Shaping a minibinder against a DUF2314 domain-containing protein

The surface our binder covers is a broad stretch of strands, with flanking loops and helices, on a DUF2314 domain-containing protein from Pseudomonadota. The binder is a 73-residue minibinder with a short strand and three helices.

Target sequence: MMKFALMLLPLFSGLSYAAEKIADKHQMVNVQDKNMAMAMEKARSTLDSFLAMSRNPPAGATGFKLKVMMSDDNGVEHFWMSPFKEVNSGFAGILANEPKVVKSVEWGKFYVFKREQISDWGYERDGKQMGSFTVCALFKSMPKDEVARYKKDYGFTCES

Starting binder: MKPVRFSDPPVTEEDLKKSLKKEGNADHLEFFENIDYYAEKTKGVEIKSKGYIDPEMNKLLEDLFEEFKKEKS

Predicted starting complex, target first:
């Protein structure tokens, strides 16, 4: 059963792209799912503090963003929305990633979403990425030299 | 089985703004910053979603944006 689970690691080019499900593979997918679930729970449990900060930013804090789960017939994809605005009955934002799975949405367009769709948050301060817990979860399954490049280029520290 | 993807590291707000300007959509950010006000004051509607993707609301936003652009021309 572990062998078919390897196909569930779509982030590794050799094993998981087509599976969209199981690969190695079962054990690795389960570990990645747990890390991702913990990351999303951390983001959701701290979301109110983040939103309060976004309304009255401290000096040097910029690039406030939300990661939002979207779904269509092709699957599920989590997108960064930046900028975003709190509205009377939820949120609006500009989709800031090129869709690769959920093709019913488009990069650079406006979307309305509910709080329940939010899976992460982030901002920049002093050249460092704050929050972005789901990105740090993804790093755990990526090649180390690629992780090092992201840390250098974007300021991720993932200290915890 | 349907795939699940988590997007790559964040795109900076500056990169998004440059891309919108390149595509002739520089007004997106101005409209967006006033979107709740514009919807309520010009169309009498509240911005909200009925689901995880709301095609009717998305269409409404698109129509409002086109009207916004015409007023600026």
């Amino acid at each position: 059963m572990m062998k078919f689970a390897l196909m569930l690691l779509p982030l590794f080019s050799g094993l998981s792209y087509a599976a969209e499900k199981i690969a190695d593979k079962h054990q690795m997918v389960n570990v990645q799912d747990k890390n991702m679930a913990m990351a999303m729970e951390k983001a959701r449990s701290t979301l109110d503090s983040f939103l309060a900060m976004s309304r009255n930013p401290p000096a040097g804090a910029t690039g406030f963003k939300l990661k939002v789960m979207m779904s269509d017939d092709n699957g599920v994809e989590h997108f960064w929305m930046s900028p975003f605005k709190e509205v009377n009955s939820g949120f609006a934002g500009i989709l800031a990633n090129e869709p690769k799975v959920v093709k019913s949405v488009e990069w650079g367009k406006f979307y309305v979403f509910k709080r329940e769709q939010i899976s992460d948050w982030g901002y920049e301060r002093d050249g460092k990425q704050m929050g972005s817990f789901t990105v740090c979860a993804l790093f755990k399954s990526m090649p180390k030299d690629e992780v090092a490049r992201y840390k250098k280029d974007y300021g991720f520290t993932c200290e915890s | 089985m349907k795939p699940v993807r988590f997007s790559d590291p964040p795109v900076t707000e500056e990169d998004l703004k440059k891309s919108l300007k390149k595509e002739g959509n520089a007004d997106h950010l101005e409209f967006f910053e006033n979107i709740d006000y514009y919807a309520e004051k010009t169309k009498g509607v509240e911005i909200k979603s009925k689901g995880y993707i709301d095609p009717e609301m998305n269409k409404l936003l698109e129509d409002l944006f086109e009207e916004f652009k015409k007023e600026k021309s």

All structures and outcomes here are computed predictions, not laboratory measurements. Each mutant is built on and compared with the template, the best design so far. Changed residues belong to the binder, and the partners they contact belong to the target.

We begin with Leu29Asp/Phe32Asn/Leu61Ile. Leu29 grazes Ile94, Leu61 meets Phe110, and Phe32 covers a patch including Pro83, Phe84, Ile94 and Phe110. Would you call this mutant a stronger or weaker binder? Neither: it is predicted to be comparable, so the template stays. Asp29 has no steady partner and Asn32 only brushes Lys85, but the pose shifts and Ile61 adds Tyr111 and Val112, perhaps compensating.

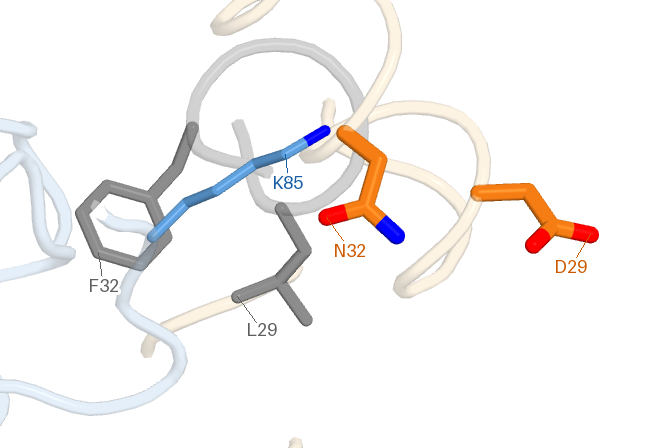
Phe32Asn and Leu29Asp near target Lys85, with the old binder laid onto the new pose, old side chains gray, new ones orange and target residues blue. Dashes in these pictures mark polar contacts in a single prediction; the text goes by what most predictions agree on, which may be fewer bonds.

Arg5 pairs its backbone with Val76 and His78 and forms a salt bridge with Glu77, while Ile35 rests on Lys85. Where does Arg5His/Ile35Gln land relative to the template? Below it in the prediction, with no reliable pose. Shorter, mostly neutral histidine may forfeit the salt bridge, but neither change is tested alone.

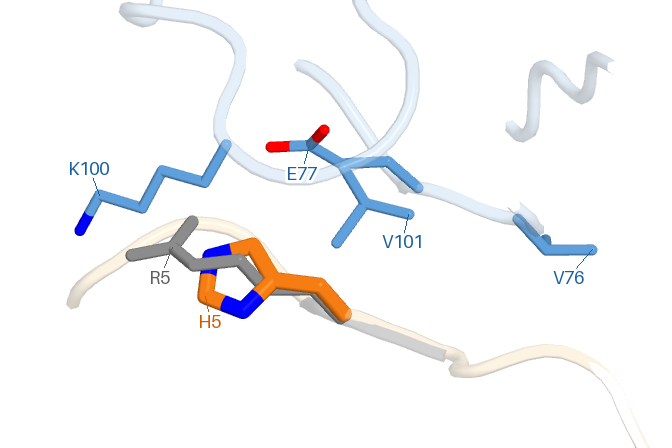
Arg5His with target Val76, Glu77, Lys100 and Val101.

Leu16 lies against Ile94 and Trp107, and Lys50 skims Lys114. What would you expect Leu16Thr/Lys50Asp to do to binding? Probably nothing, the prediction says, and the template stands. In a shifted pose, Thr16 hydrogen-bonds to Ser82 and the Asp50 backbone to Ser71, possibly offsetting the lost hydrophobic contact.

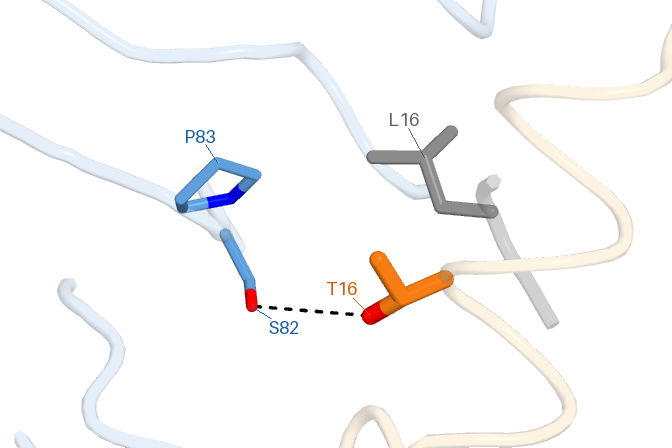
Leu16Thr with target Ser82 and Pro83.

Met1 touches Lys21, while Leu16 and Phe32 both reach Ile94. Does Met1Val/Leu16Pro/Phe32Tyr undermine what the template does well? Yes, predicted binding weakens, and the binder cannot be placed with confidence. Proline may disturb the first helix, although the other changes could contribute.

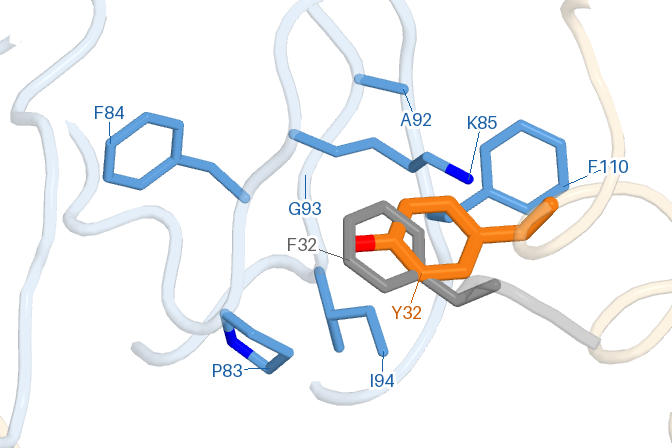
Phe32Tyr with target Pro83, Phe84, Ile94 and Phe110.

Now take Glu23Asp/Asn25Tyr/Phe32Met. Glu23 hardly reaches Trp107, Asn25 has no steady partner, and Phe32 occupies its patch. Stronger or weaker? Far stronger by prediction, and this mutant becomes the template. Asp23 hydrogen-bonds to Trp107. Tyr25 bonds to that residue's backbone and lies along Trp107, Gly108 and Lys109, while Met32 keeps the old patch except Phe110. Tyrosine's ring and hydroxyl plausibly suit this target loop, but the credit belongs to the three changes together.

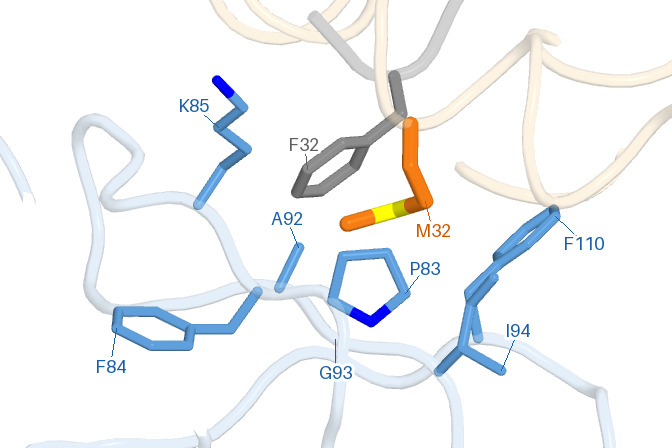
Phe32Met with target Pro83, Phe84, Ile94 and Phe110.

On the strand, Phe6 nestles among Val29, Met36, Met40 and His78; in the third helix, Phe65 meets Phe110. Where does Phe6Ile/Phe65Lys land? Far below the template, as modelled. Ile6 retains most partners and adds a backbone bond with Gln27, whereas Lys65 makes no lasting contact. Losing the aromatic pairing with target Phe110 is a likely cause, though not an isolated one.

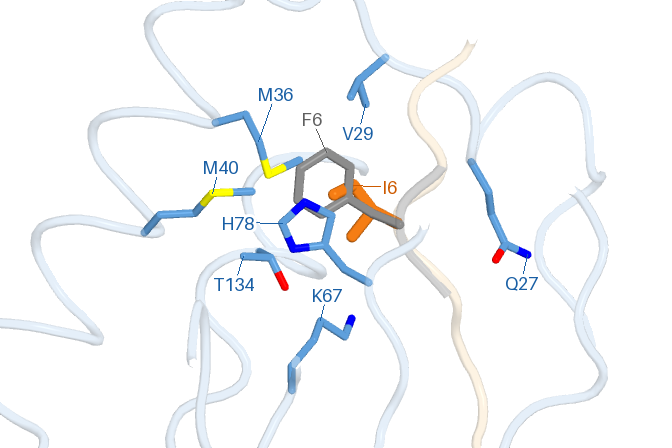
Phe6Ile with target Gln27, Val29, Met36, Met40 and His78.

Tyr52, in a loop, leans on Ser71 and Asp72. What should Tyr52Ala do to binding, if anything? Probably nothing: the computed result is similar, and we keep the template. Ala52 touches Met70 and pairs its backbone with Ser71, which suggests that the ring is dispensable.

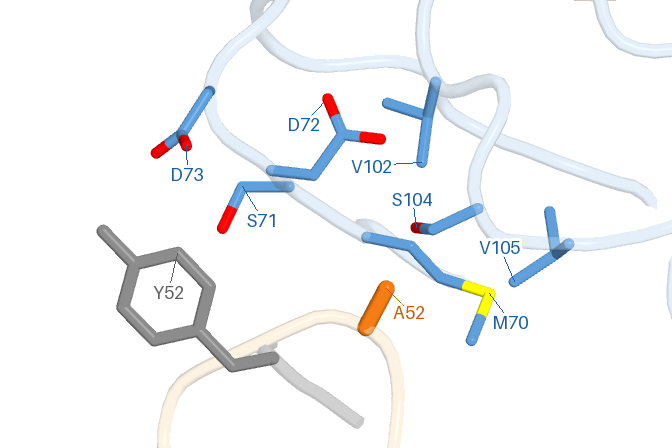
Tyr52Ala with target Met70, Ser71, Asp72 and Asp73.

Asp36 grazes Glu86, and Phe65 sits against Phe110. Does Asp36Ser/Phe65Leu undermine the template? Yes, predicted binding falls sharply. Ser36 merely brushes Lys85, and Leu65 finds no steady partner. Both mutants that replace Phe65 fare badly, hinting that its ring matters beyond simple hydrophobicity, although each carries a second change.

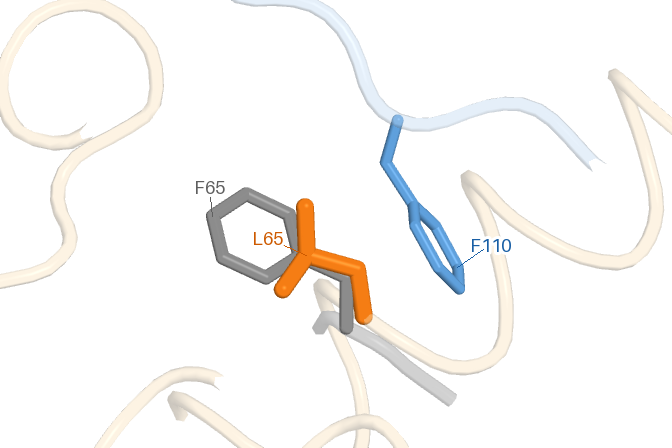
Phe65Leu with target Phe110.

Return to Tyr52, beside Ser71 and Asp72. Would Tyr52Ser make a stronger or weaker binder? Neither, by prediction, so tyrosine stays. Ser52 only skims Gln117. With two small replacements tolerated, this side chain seems to carry little of the interface.

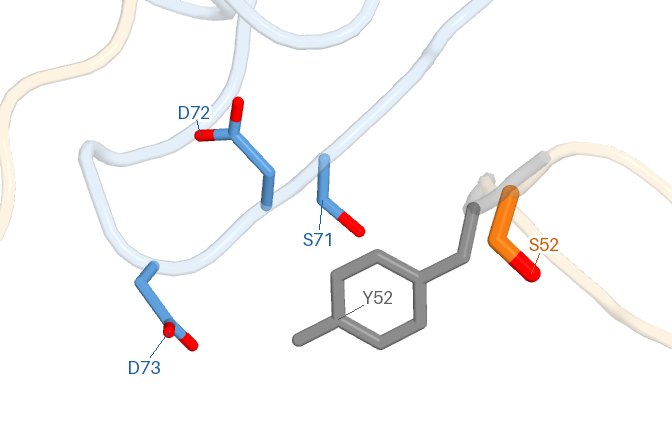
Tyr52Ser with target Ser71, Asp72 and Asp73.

Phe31, in the second helix, presses on Phe110. Where would you place Phe31Arg relative to the template? The prediction puts it far below. Arg31 still reaches Phe110, but the pose shifts. A flexible, charged side chain is probably a poor substitute in this hydrophobic cluster, even when the contact survives.

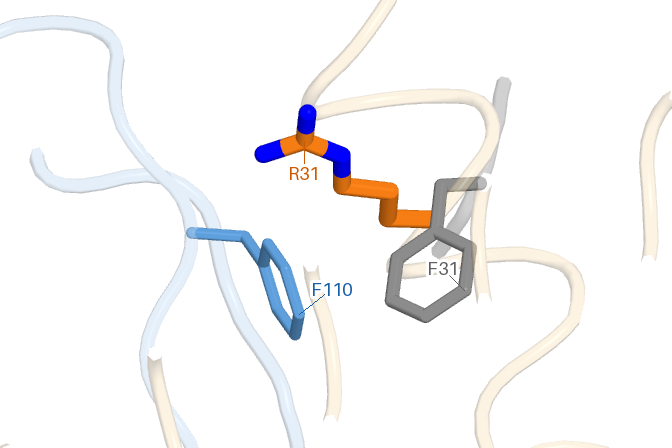
Phe31Arg with target Phe110.

One helical turn away, His28 also touches Phe110. What do you expect from His28Met? It probably weakens binding, according to the prediction. Met28 keeps Phe110 and adds Ile94, so its own contacts do not explain the loss. Nearby, binder Tyr25 stops resting against Trp107, which may matter.

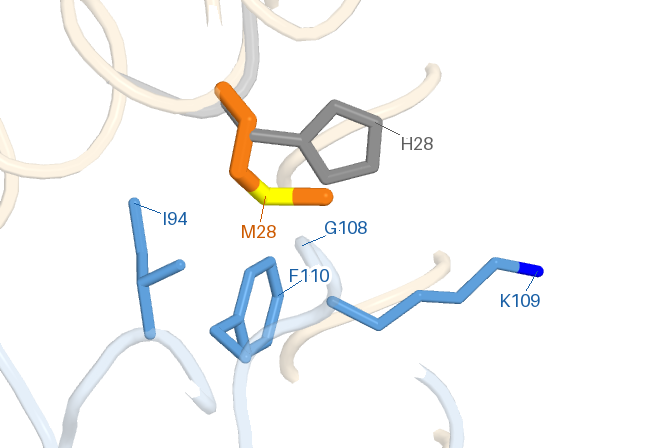
His28Met with target Ile94, Gly108, Lys109 and Phe110.

Consider Asp8Ser/Pro9Lys/Leu20Ala. Asp8 hydrogen-bonds to Ala23, Trp80 and Asn97; Pro9 sits among Lys65, Trp80, Val135 and Phe156; Leu20 covers Ile94 and Trp107. Does this mutant undermine the template? Yes, it is predicted to bind less well. The pose moves, Ser8 bonds to Tyr150, Lys9 offers only a backbone bond to Trp80, and Ala20 loses touch. Reduced nonpolar packing at two sites is a plausible reason.

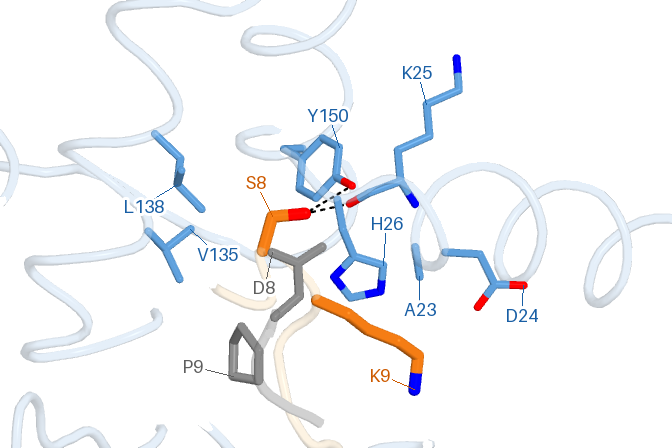
Asp8Ser and Pro9Lys with target Ala23, Val135, Leu138 and Tyr150.

Asp23, in the first helix, hydrogen-bonds to Trp107. Is Asp23Tyr a stronger or weaker binder? Far weaker, as computed. Tyr23 bonds to Glu106 instead and lies on Gly108 and Lys109 in a shifted pose. The bulky ring may compete for the surface that binder Tyr25 already uses.

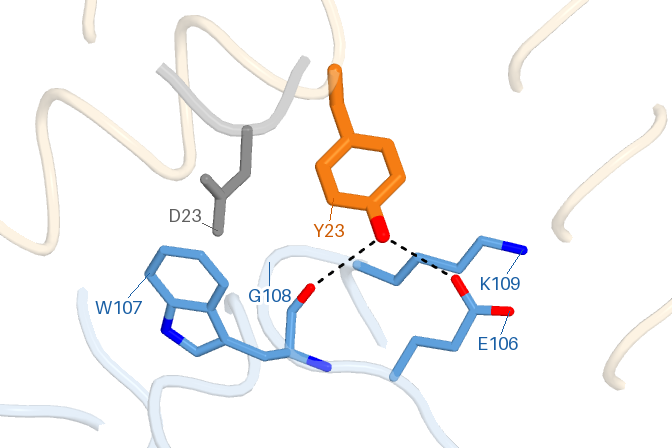
Asp23Tyr with target Glu106, Trp107, Gly108 and Lys109.

Ile47, in a loop, spans Ser89, Val112, Phe113 and Lys114, and Met57 joins it on Val112. Where does Ile47Asn/Met57Trp land? Below the template in predicted binding. The pose shifts, Asn47 holds only Lys114, and Trp57 scarcely reaches Val112. A polar group and a bulky ring seem to cover this target strand less well, though their effects cannot be separated.

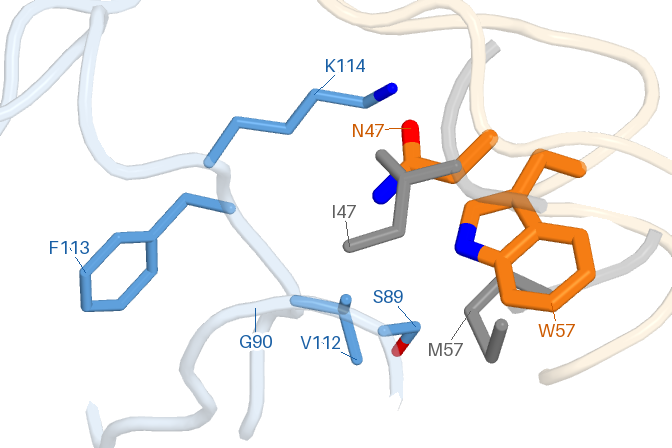
Ile47Asn/Met57Trp with target Ser89, Val112, Phe113 and Lys114.

Recall Phe6, among Val29, Met36, Met40 and His78. What would Phe6Met do to binding? Probably nothing; the prediction is level, and the template is unchanged. Met6 keeps those partners, adds Thr134 and Leu138, and pairs its backbone with Gln27. This pocket apparently accepts a large hydrophobic side chain without a ring.

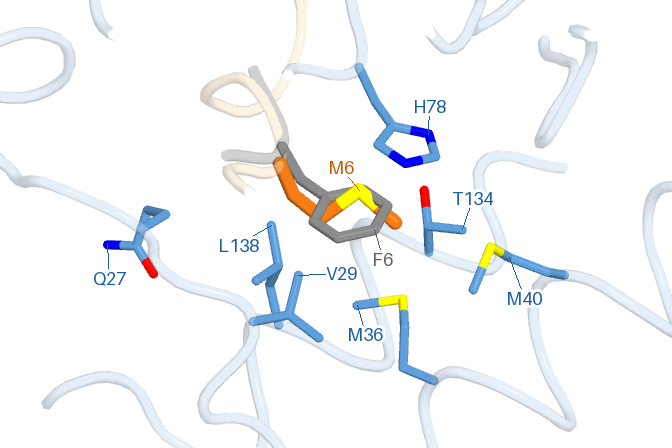
Phe6Met with target Val29, Met36, Met40, His78 and Leu138.

Thr12, in a loop, grazes Glu124, and Asn58, in the third helix, has no steady partner. Does Thr12Lys/Asn58Gln undermine the template? No, it builds on it, improving predicted binding and becoming the new template. Lys12 lightly touches Glu124, Gln129, Asp153 and Tyr154, while Gln58 bonds to the Phe110 backbone and rests on Tyr111. Glutamine's extra reach and lysine's charge near acidic residues could both help.

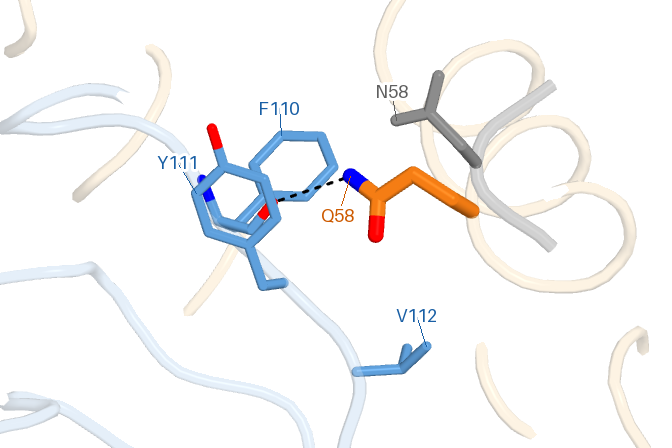
Asn58Gln with target Phe110, Tyr111 and Val112.

Ile35, in the second helix, contacts Lys85. Would you call Ile35Leu stronger or weaker? Stronger in the prediction, and we carry it forward. Leu35 touches both Lys85 and Val87, and neighboring binder Asp36 gains a salt bridge with Lys85. Moving the side chain's branch away from the backbone may improve the fit, and leucine generally suits helices better.

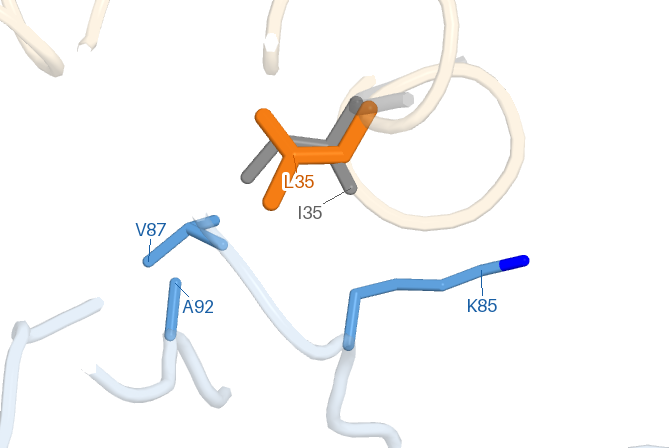
Ile35Leu with target Lys85, Val87 and Ala92.

In this template, Lys12 lies against Tyr154. Where does the reversal Lys12Thr land? Below the template, by prediction. Thr12 only grazes Glu124, and binder Pro9 and Pro10 lose Tyr150 and Phe156, respectively. This isolates a contribution from lysine, whose long chain may help seat the loop on these aromatic residues.

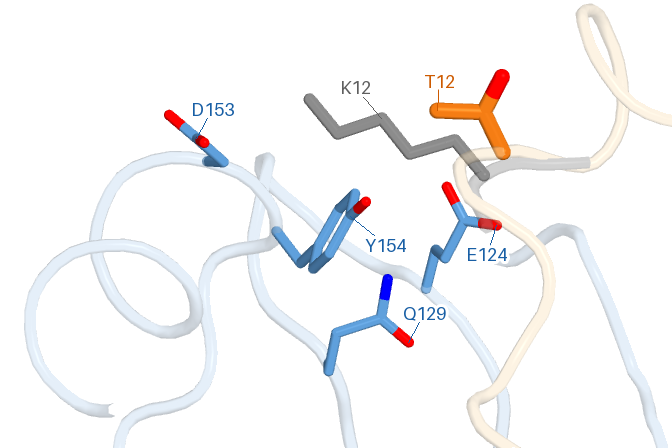
Lys12Thr with target Glu124, Gln129, Asp153 and Tyr154.

The best design overall therefore carries Thr12Lys/Glu23Asp/Asn25Tyr/Phe32Met/Ile35Leu/Asn58Gln. It is predicted to bind far better than the start, with a confidently modelled interface.

Final binder: MKPVRFSDPPVKEEDLKKSLKKDGYADHLEFMENLDYYAEKTKGVEIKSKGYIDPEMQKLLEDLFEEFKKEKS

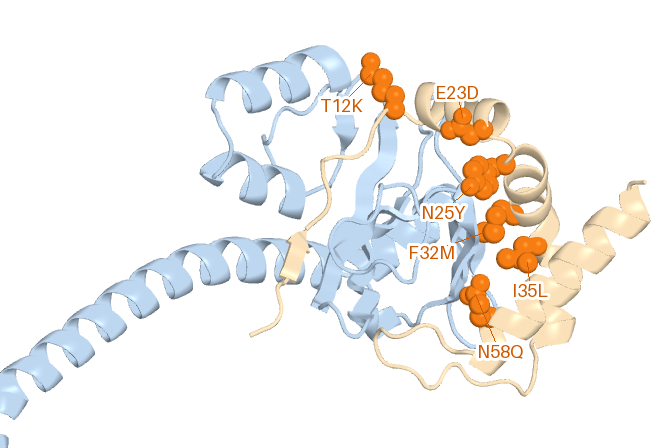
The final complex, with the target pale blue, the binder pale orange and side chains that differ from the start as orange spheres.

So what does this target want from a binder? The predictions favor rings around target Phe110, supplied by binder His28, Phe31 and, less certainly, Phe65. At the target's Trp107 loop they favor the short Asp23, accompanied by aromatic Tyr25 and hydrophobic Leu20. They also favor Leu35 against Lys85 and Val87, and the long Lys12 beside Tyr154. Support comes only from combined changes for Met32 on the Ile94 patch, nonpolar Ile47 and Met57 over Val112, Gln58 reaching the target backbone, and positively charged Arg5 beside Glu77 on the paired strand.

The predictions leave room for methionine at binder position 6 and for small residues at 52. They argue against arginine at 31, methionine at 28 and a bulky ring at 23, and more tentatively against proline in the first helix or stripping the nonpolar contacts of Pro9 and Leu20.